# Nanobody variants against a bacterial thioesterase domain-containing protein

The target is a bacterial thioesterase domain-containing protein: MDLRVYYEYTDFGGVVYHSNYLNFCERARSELFFQKGLSPHNNDEFFVVRSATIDWIKPAVFGDLLEVKTKLIEKKSASIVMYQEILRNDEVIFKATFKLAFLKNFKPAKIPLEIFEILE

The starting nanobody, numbered sequentially along its chain: EVKLVESGGGLVQPGGSLRLSCAASGFTVDDYYMGWYRQTPGKQRDLVADIDSEGDTDYGDSVKGRFTISRDNTKNTVYLQMNSLKPEDTAVYYCARAEFTRRGFSNYWGQGTQVTVSS

The predicted pose of the binder on its target:
């Protein structure tokens, strides 16, 4: 997933706030579903982030074109671990690992097999 | 009424073992993430272990291989078997039920049980 850095993500000096990298990661995860005409959230089924490990390596600035790469690295019955990198000109500037719980009606639930096919 | 009652804490020598129990009422433990957390003075509560509705487990790096989380659905109880205890395992241990909302994750906490590992 590609995205452009606009002022709304930045401080006065055009540097991206630390928290916006998490938003970029979330957009990339959601885009895996949207690209296939699906949604990561329906009426009673959705993922919630339980925890994250984050490395801010280099800052992104206004006008940067970023690529977010997303990889499923662990599968459990009701949860997944996703590894995400953000690149600028093929250089990794941010990495994160997210543990996500799958919920149905706000309770942990078994992940349907077709969802794993979406996440690859 | 949701209730979590921890027991099994105490004083133990290094290398020893303890088994913590968390008796739950007001809900069914296999419908939720259930977990054990620990807290030392001046620090946040850290995940020790959790178990999801499907029985899959996860552990903190410092306890992996030494601690085992399990549950008994007929007793509606979650356990933490702690083996090869070290002084650094000294903490208050809390049972938790994960609370999920649209905004994320929080815990419903028990009262805690003290574990002290000392010669």

All structures here are computer models, and all binding outcomes are predicted from them, not measured.

## 1. E54Y and F105W

Q: Binder E54 touches target S77, and binder F105 touches target R50. Does predicted binding get worse or better with E54Y and F105W?

A: Far better, most likely, and this candidate becomes the parent. Y54 spreads across target S77, A78, A109 and K110, while W105 covers target V48, R50 and A101. They also hydrogen-bond to the backbones of target K110 and V49, respectively. Broad rings with hydrogen-bond donors probably suit both sites, though the credit cannot be divided here.

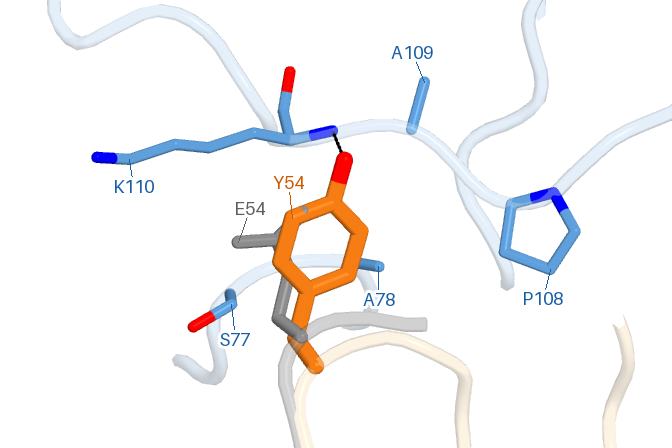
E54Y, old side chain gray and new orange, with target S77, A78, A109 and K110 in blue. Throughout, dashed lines are the polar contacts of just the one model drawn; the description keeps to bonds found in a majority of the models.

## 2. Y33F

Q: Binder Y33 rests on target A101 and P108. After Y33F, does modelled binding go down?

A: No, it stays about level, and the parent is kept. F33 touches the same residues, suggesting the hydroxyl adds little.

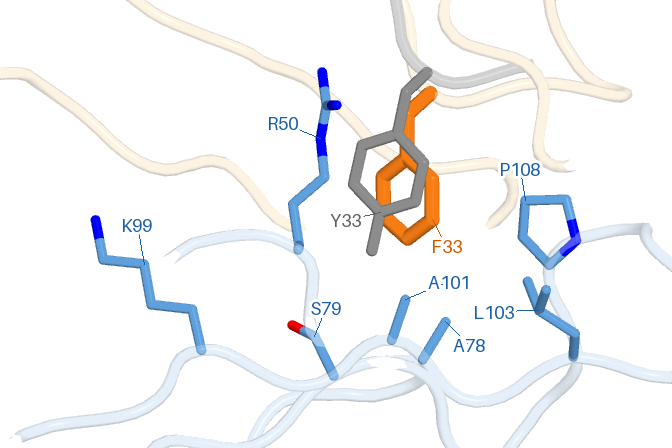
Y33F beside target A101 and P108.

## 3. E99Y and F100M

Q: Binder E99 grazes target K107, and binder F100 nestles among target F46, V48, L103 and F106. What is the expected outcome of E99Y with F100M?

A: Probably diminished binding. Y99 makes no stable contact, M100 misses target F46, and binder Y32 loses its hydrogen bond to target K107. Methionine may fill this hydrophobic patch less well, though either mutation could be responsible.

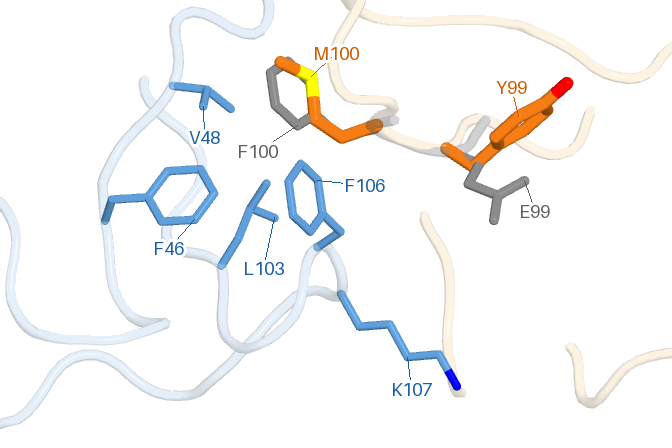
F100M and E99Y with target F46, V48, L103, F106 and K107.

## 4. D56H and F100D

Q: Binder D56 touches target K76 and hydrogen-bonds to target S77, while binder F100 occupies the hydrophobic patch. What would you anticipate from D56H with F100D?

A: A steep predicted decline. The binder cannot be placed reliably, so contacts offer no explanation. Burying a charge or disrupting the hydrogen bonds could each be costly.

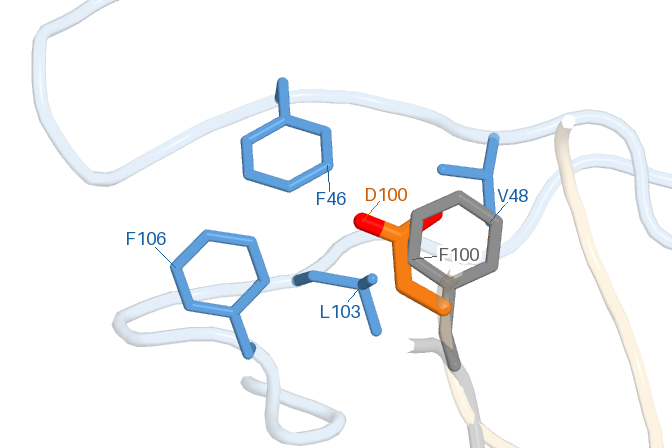
F100D with target F46, V48, L103 and F106.

## 5. A98V and W105F

Q: Binder A98 brushes target R50. Binder W105 covers target V48, R50 and A101 and bonds to the V49 backbone. Does A98V with W105F outperform the parent?

A: No, it is predicted to underperform. V98 and F105 both contact only target R50. Losing tryptophan's reach and hydrogen bond is a plausible cause, although V98 may contribute.

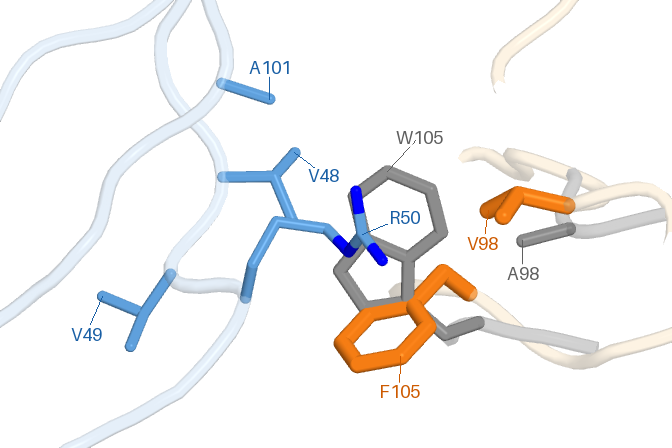
W105F and A98V with target V48, V49, R50 and A101.

## 6. D31I and T101I

Q: Binder D31 skims target K107 and P108, and binder T101 skims target F106. Are D31I and T101I likely to make the binder stickier?

A: No, likely less sticky. I31 remains marginal and I101 finds no lasting contact. Binder E99 gains a salt bridge to target K107, but binder Y32, F100 and R102 lose interactions with target K107, F46 and F106, respectively. The cost may therefore be indirect.

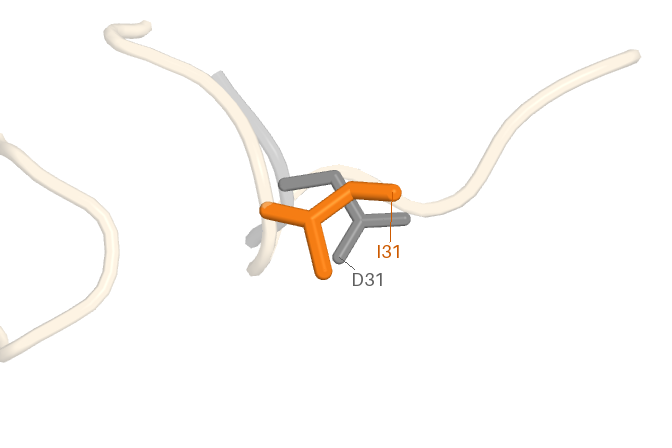
D31I, with no target residue near enough to draw.

## 7. Y54F and W105F

Q: Binder Y54 and W105 hydrogen-bond to the target backbone at K110 and V49. Does predicted binding get worse or better with Y54F and W105F?

A: Worse, most likely. F54 keeps tyrosine's packing, while F105 hardly reaches target R50. Phenylalanine's ring can donate neither hydrogen bond, which probably contributes.

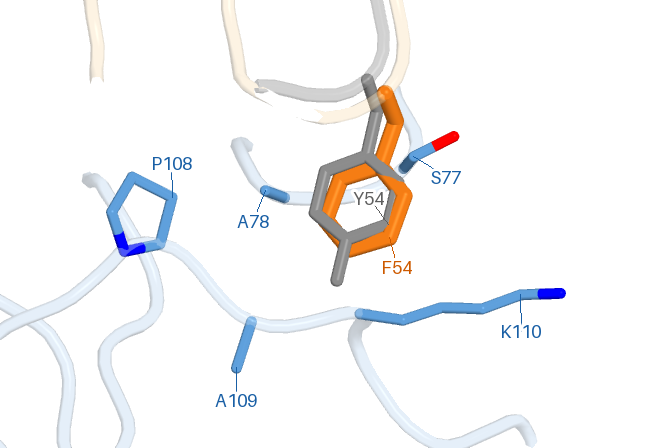
Y54F with target S77, A78, A109 and K110.

## 8. D56L and D58N

Q: Binder D56 hydrogen-bonds to target S77, and binder D58 forms a salt bridge with target K99. After D56L and D58N, does modelled binding go down?

A: Yes, sharply. No dependable arrangement emerges, so the reason is uncertain, but removing two negative charges near target K76 and K99 plausibly hurts.

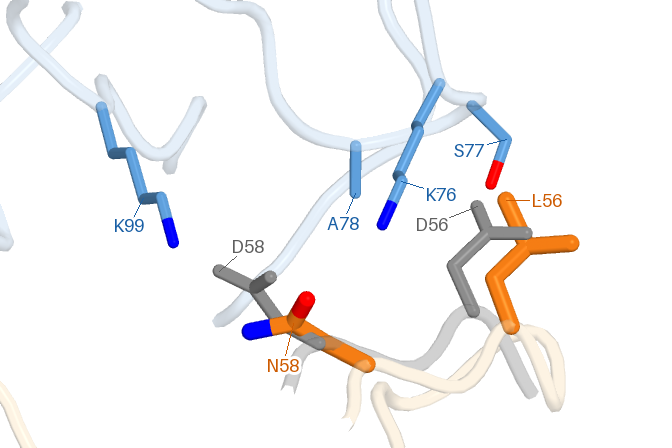
D56L and D58N with target K76, S77 and K99.

## 9. Y54D

Q: Binder Y54 lies across target loop residues S77, A78, A109 and K110. What is the expected outcome of Y54D?

A: Probably diminished binding. D54 touches and hydrogen-bonds to target S77 alone. Aspartate seems too short to span both loops.

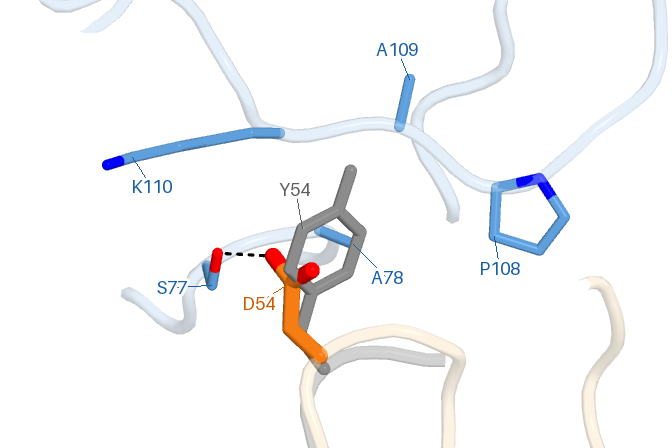
Y54D with target S77, A78, A109 and K110.

## 10. Y54R and D58S

Q: Binder Y54 spans those same loops, and binder D58 pairs with target K99. If you tried Y54R with D58S, what would you anticipate?

A: A decline in predicted binding. R54 hydrogen-bonds to target S77 but brings positive charge close to target K110. S58 trades the salt bridge for a hydrogen bond. Both changes may suit this lysine-rich surface poorly.

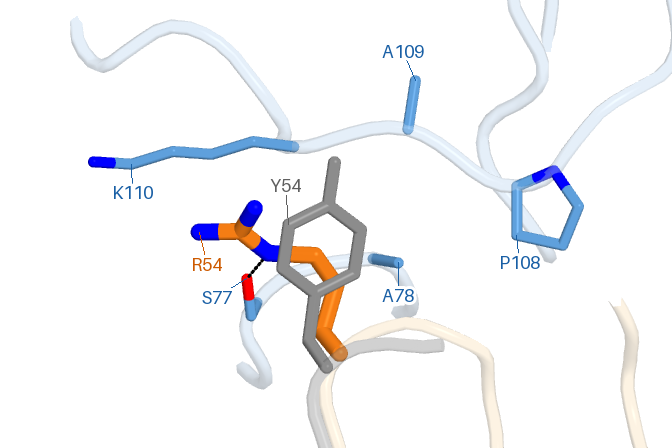
Y54R with target S77 and K110.

## 11. Y33M and F100M

Q: Binder Y33 sits on target A101 and P108, and binder F100 on the patch around target L103. Does Y33M with F100M outperform the parent?

A: No, it is predicted to underperform badly. The model gives no trustworthy contacts to explain this. Flexible methionines may be poor substitutes for two flat, rigid rings.

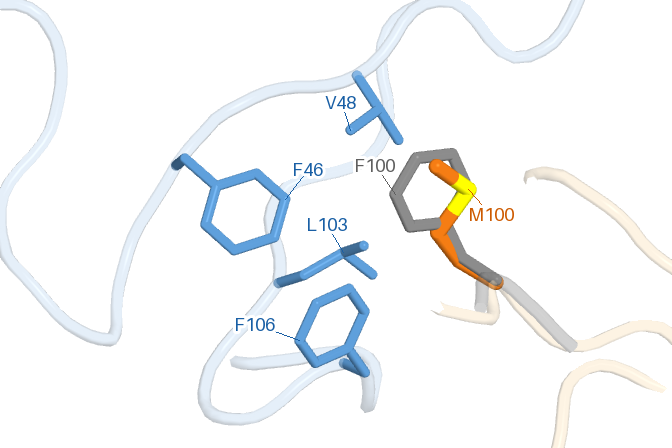
F100M with target F46, V48, L103 and F106.

## 12. Y33W

Q: Binder Y33 contacts target A101 and P108. Is Y33W likely to make the binder stickier?

A: No, likely unchanged, so the parent stays. W33 additionally reaches target S79 and K99, but a wider footprint apparently brings no net benefit here.

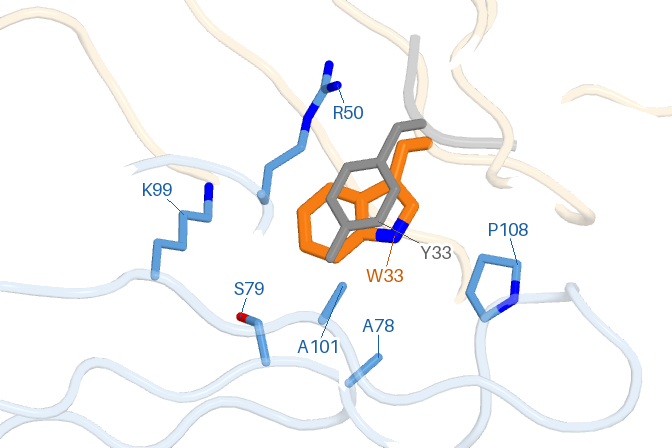
Y33W with target S79, K99, A101 and P108.

## 13. D31E

Q: Binder D31 only brushes target K107 and P108. Does predicted binding get worse or better with D31E?

A: Most likely neither, and the mutation is dropped. E31 stays just as peripheral, which probably explains why its extra length matters little.

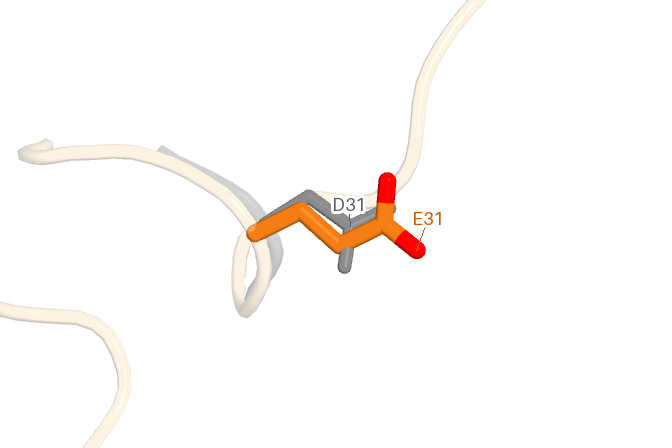
D31E, with no target residue close enough to show.

## 14. R102G

Q: Binder R102 leans on target F106. After R102G, does computed binding go down?

A: No, it stays roughly level, and the parent is retained. G102 scarcely meets target F106, so the arginine's contact appears dispensable.

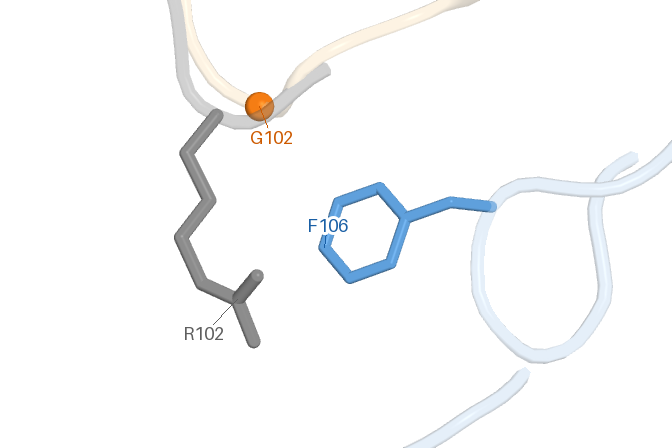
R102G beside target F106.

## 15. D50E and S53V

Q: Binder D50 forms salt bridges with target R50 and K99, and binder S53 grazes target P108. What is the expected outcome of D50E with S53V?

A: Probably improved binding, making this the new parent. E50 keeps both salt bridges and V53 settles against target P108, although binder Y32 loses its bond to target K107 and binder Y33 leaves target A101. Glutamate's reach, valine's nonpolar packing or both may account for the gain.

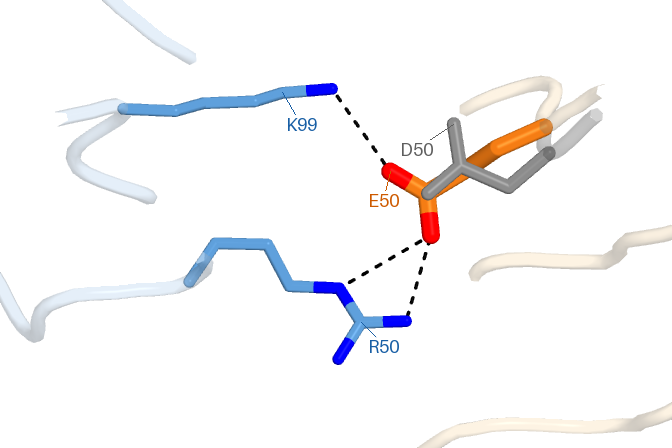
D50E with target R50 and K99.

## 16. W105F

Q: Binder W105 covers target strand residues V48, R50 and A101 and bonds to the V49 backbone. What would you anticipate from W105F alone?

A: A large predicted decline. F105 retains only target R50. Binder Y37 also loses a hydrogen bond to that arginine, and binder F100 shifts off target F106 onto target R50 and A101. Tryptophan's larger ring and NH group apparently anchor this region.

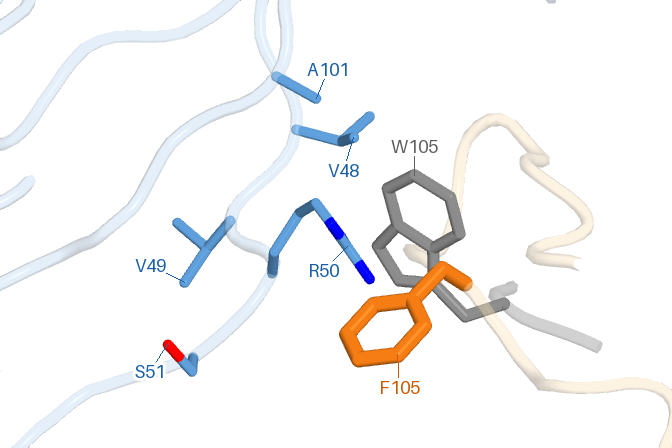
W105F with target V48, V49, R50 and A101.

## 17. V53P

Q: Binder V53 rests against target P108. Does V53P outperform the parent?

A: Yes, it is predicted to, and it becomes the parent. P53 keeps that contact, binder Y33 regains target A101, and binder D58 adds a salt bridge to target K76. Proline may hold the CDR2 loop in a favorable shape.

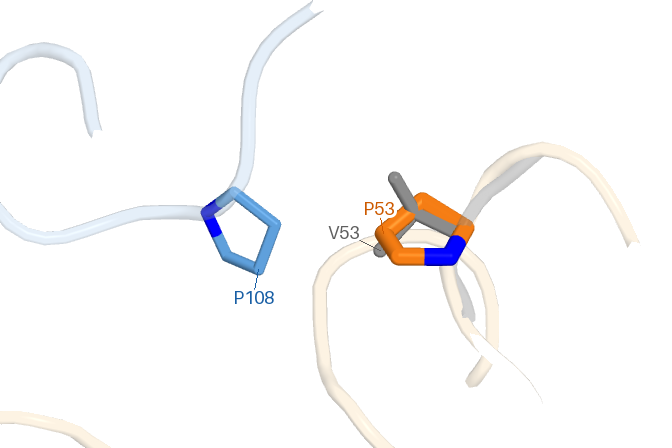
V53P beside target P108.

## 18. Y54F and W105Y

Q: Binder Y54 and W105 bond to the backbones of target K110 and V49. Are Y54F and W105Y likely to make the binder stickier?

A: No, likely less sticky. F54 still packs, but Y105 touches only target R50. Both backbone bonds disappear, as does binder D58's bridge to target K76. Tyrosine seems unable to mimic tryptophan's geometry, though either mutation may carry the cost.

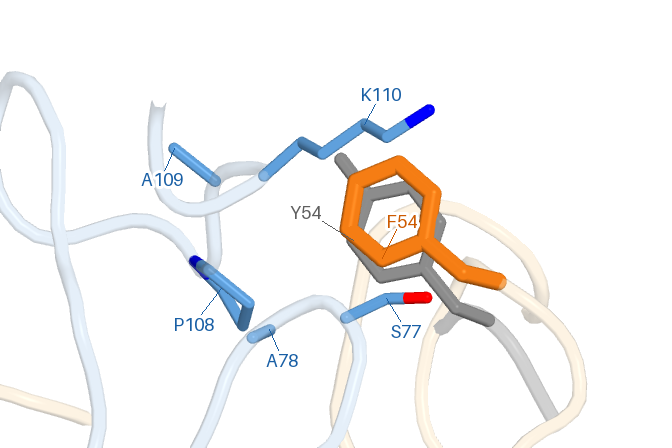
Y54F with target S77, A78, A109 and K110.

## What the predictions favor

Candidate 17 ranks best overall, with far better predicted binding than the start. It carries D50E, S53P, E54Y and F105W: EVKLVESGGGLVQPGGSLRLSCAASGFTVDDYYMGWYRQTPGKQRDLVAEIDPYGDTDYGDSVKGRFTISRDNTKNTVYLQMNSLKPEDTAVYYCARAEFTRRGWSNYWGQGTQVTVSS

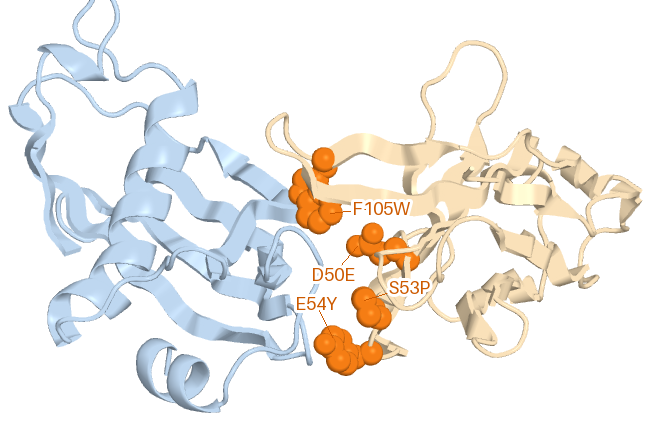
The final complex, with the target pale blue, the binder pale orange and side chains that differ from the start as orange spheres.

The predictions favor aromatic side chains that both pack and hydrogen-bond to the target backbone: tryptophan at binder position 105, over the strand around target V49, and tyrosine at 54, between the loops bearing target S77 and K110. Binder F100 appears to suit the hydrophobic patch of target F46, V48, L103 and F106, though it is never mutated alone.

Acidic residues at binder positions 50, 56 and 58 complement target R50, K76, S77 and K99, although here too the evidence comes from paired mutations. Proline is preferred to valine at binder position 53, beside target P108. Binder position 33 accepts tyrosine, phenylalanine or tryptophan, and both D31E and R102G are tolerated.

The predictions disfavor smaller rings at binder position 105 and a short acid at 54. Less certainly, they also disfavor positive charge near target K110, removing the acids at binder positions 56 and 58, and a flexible or charged side chain at 100.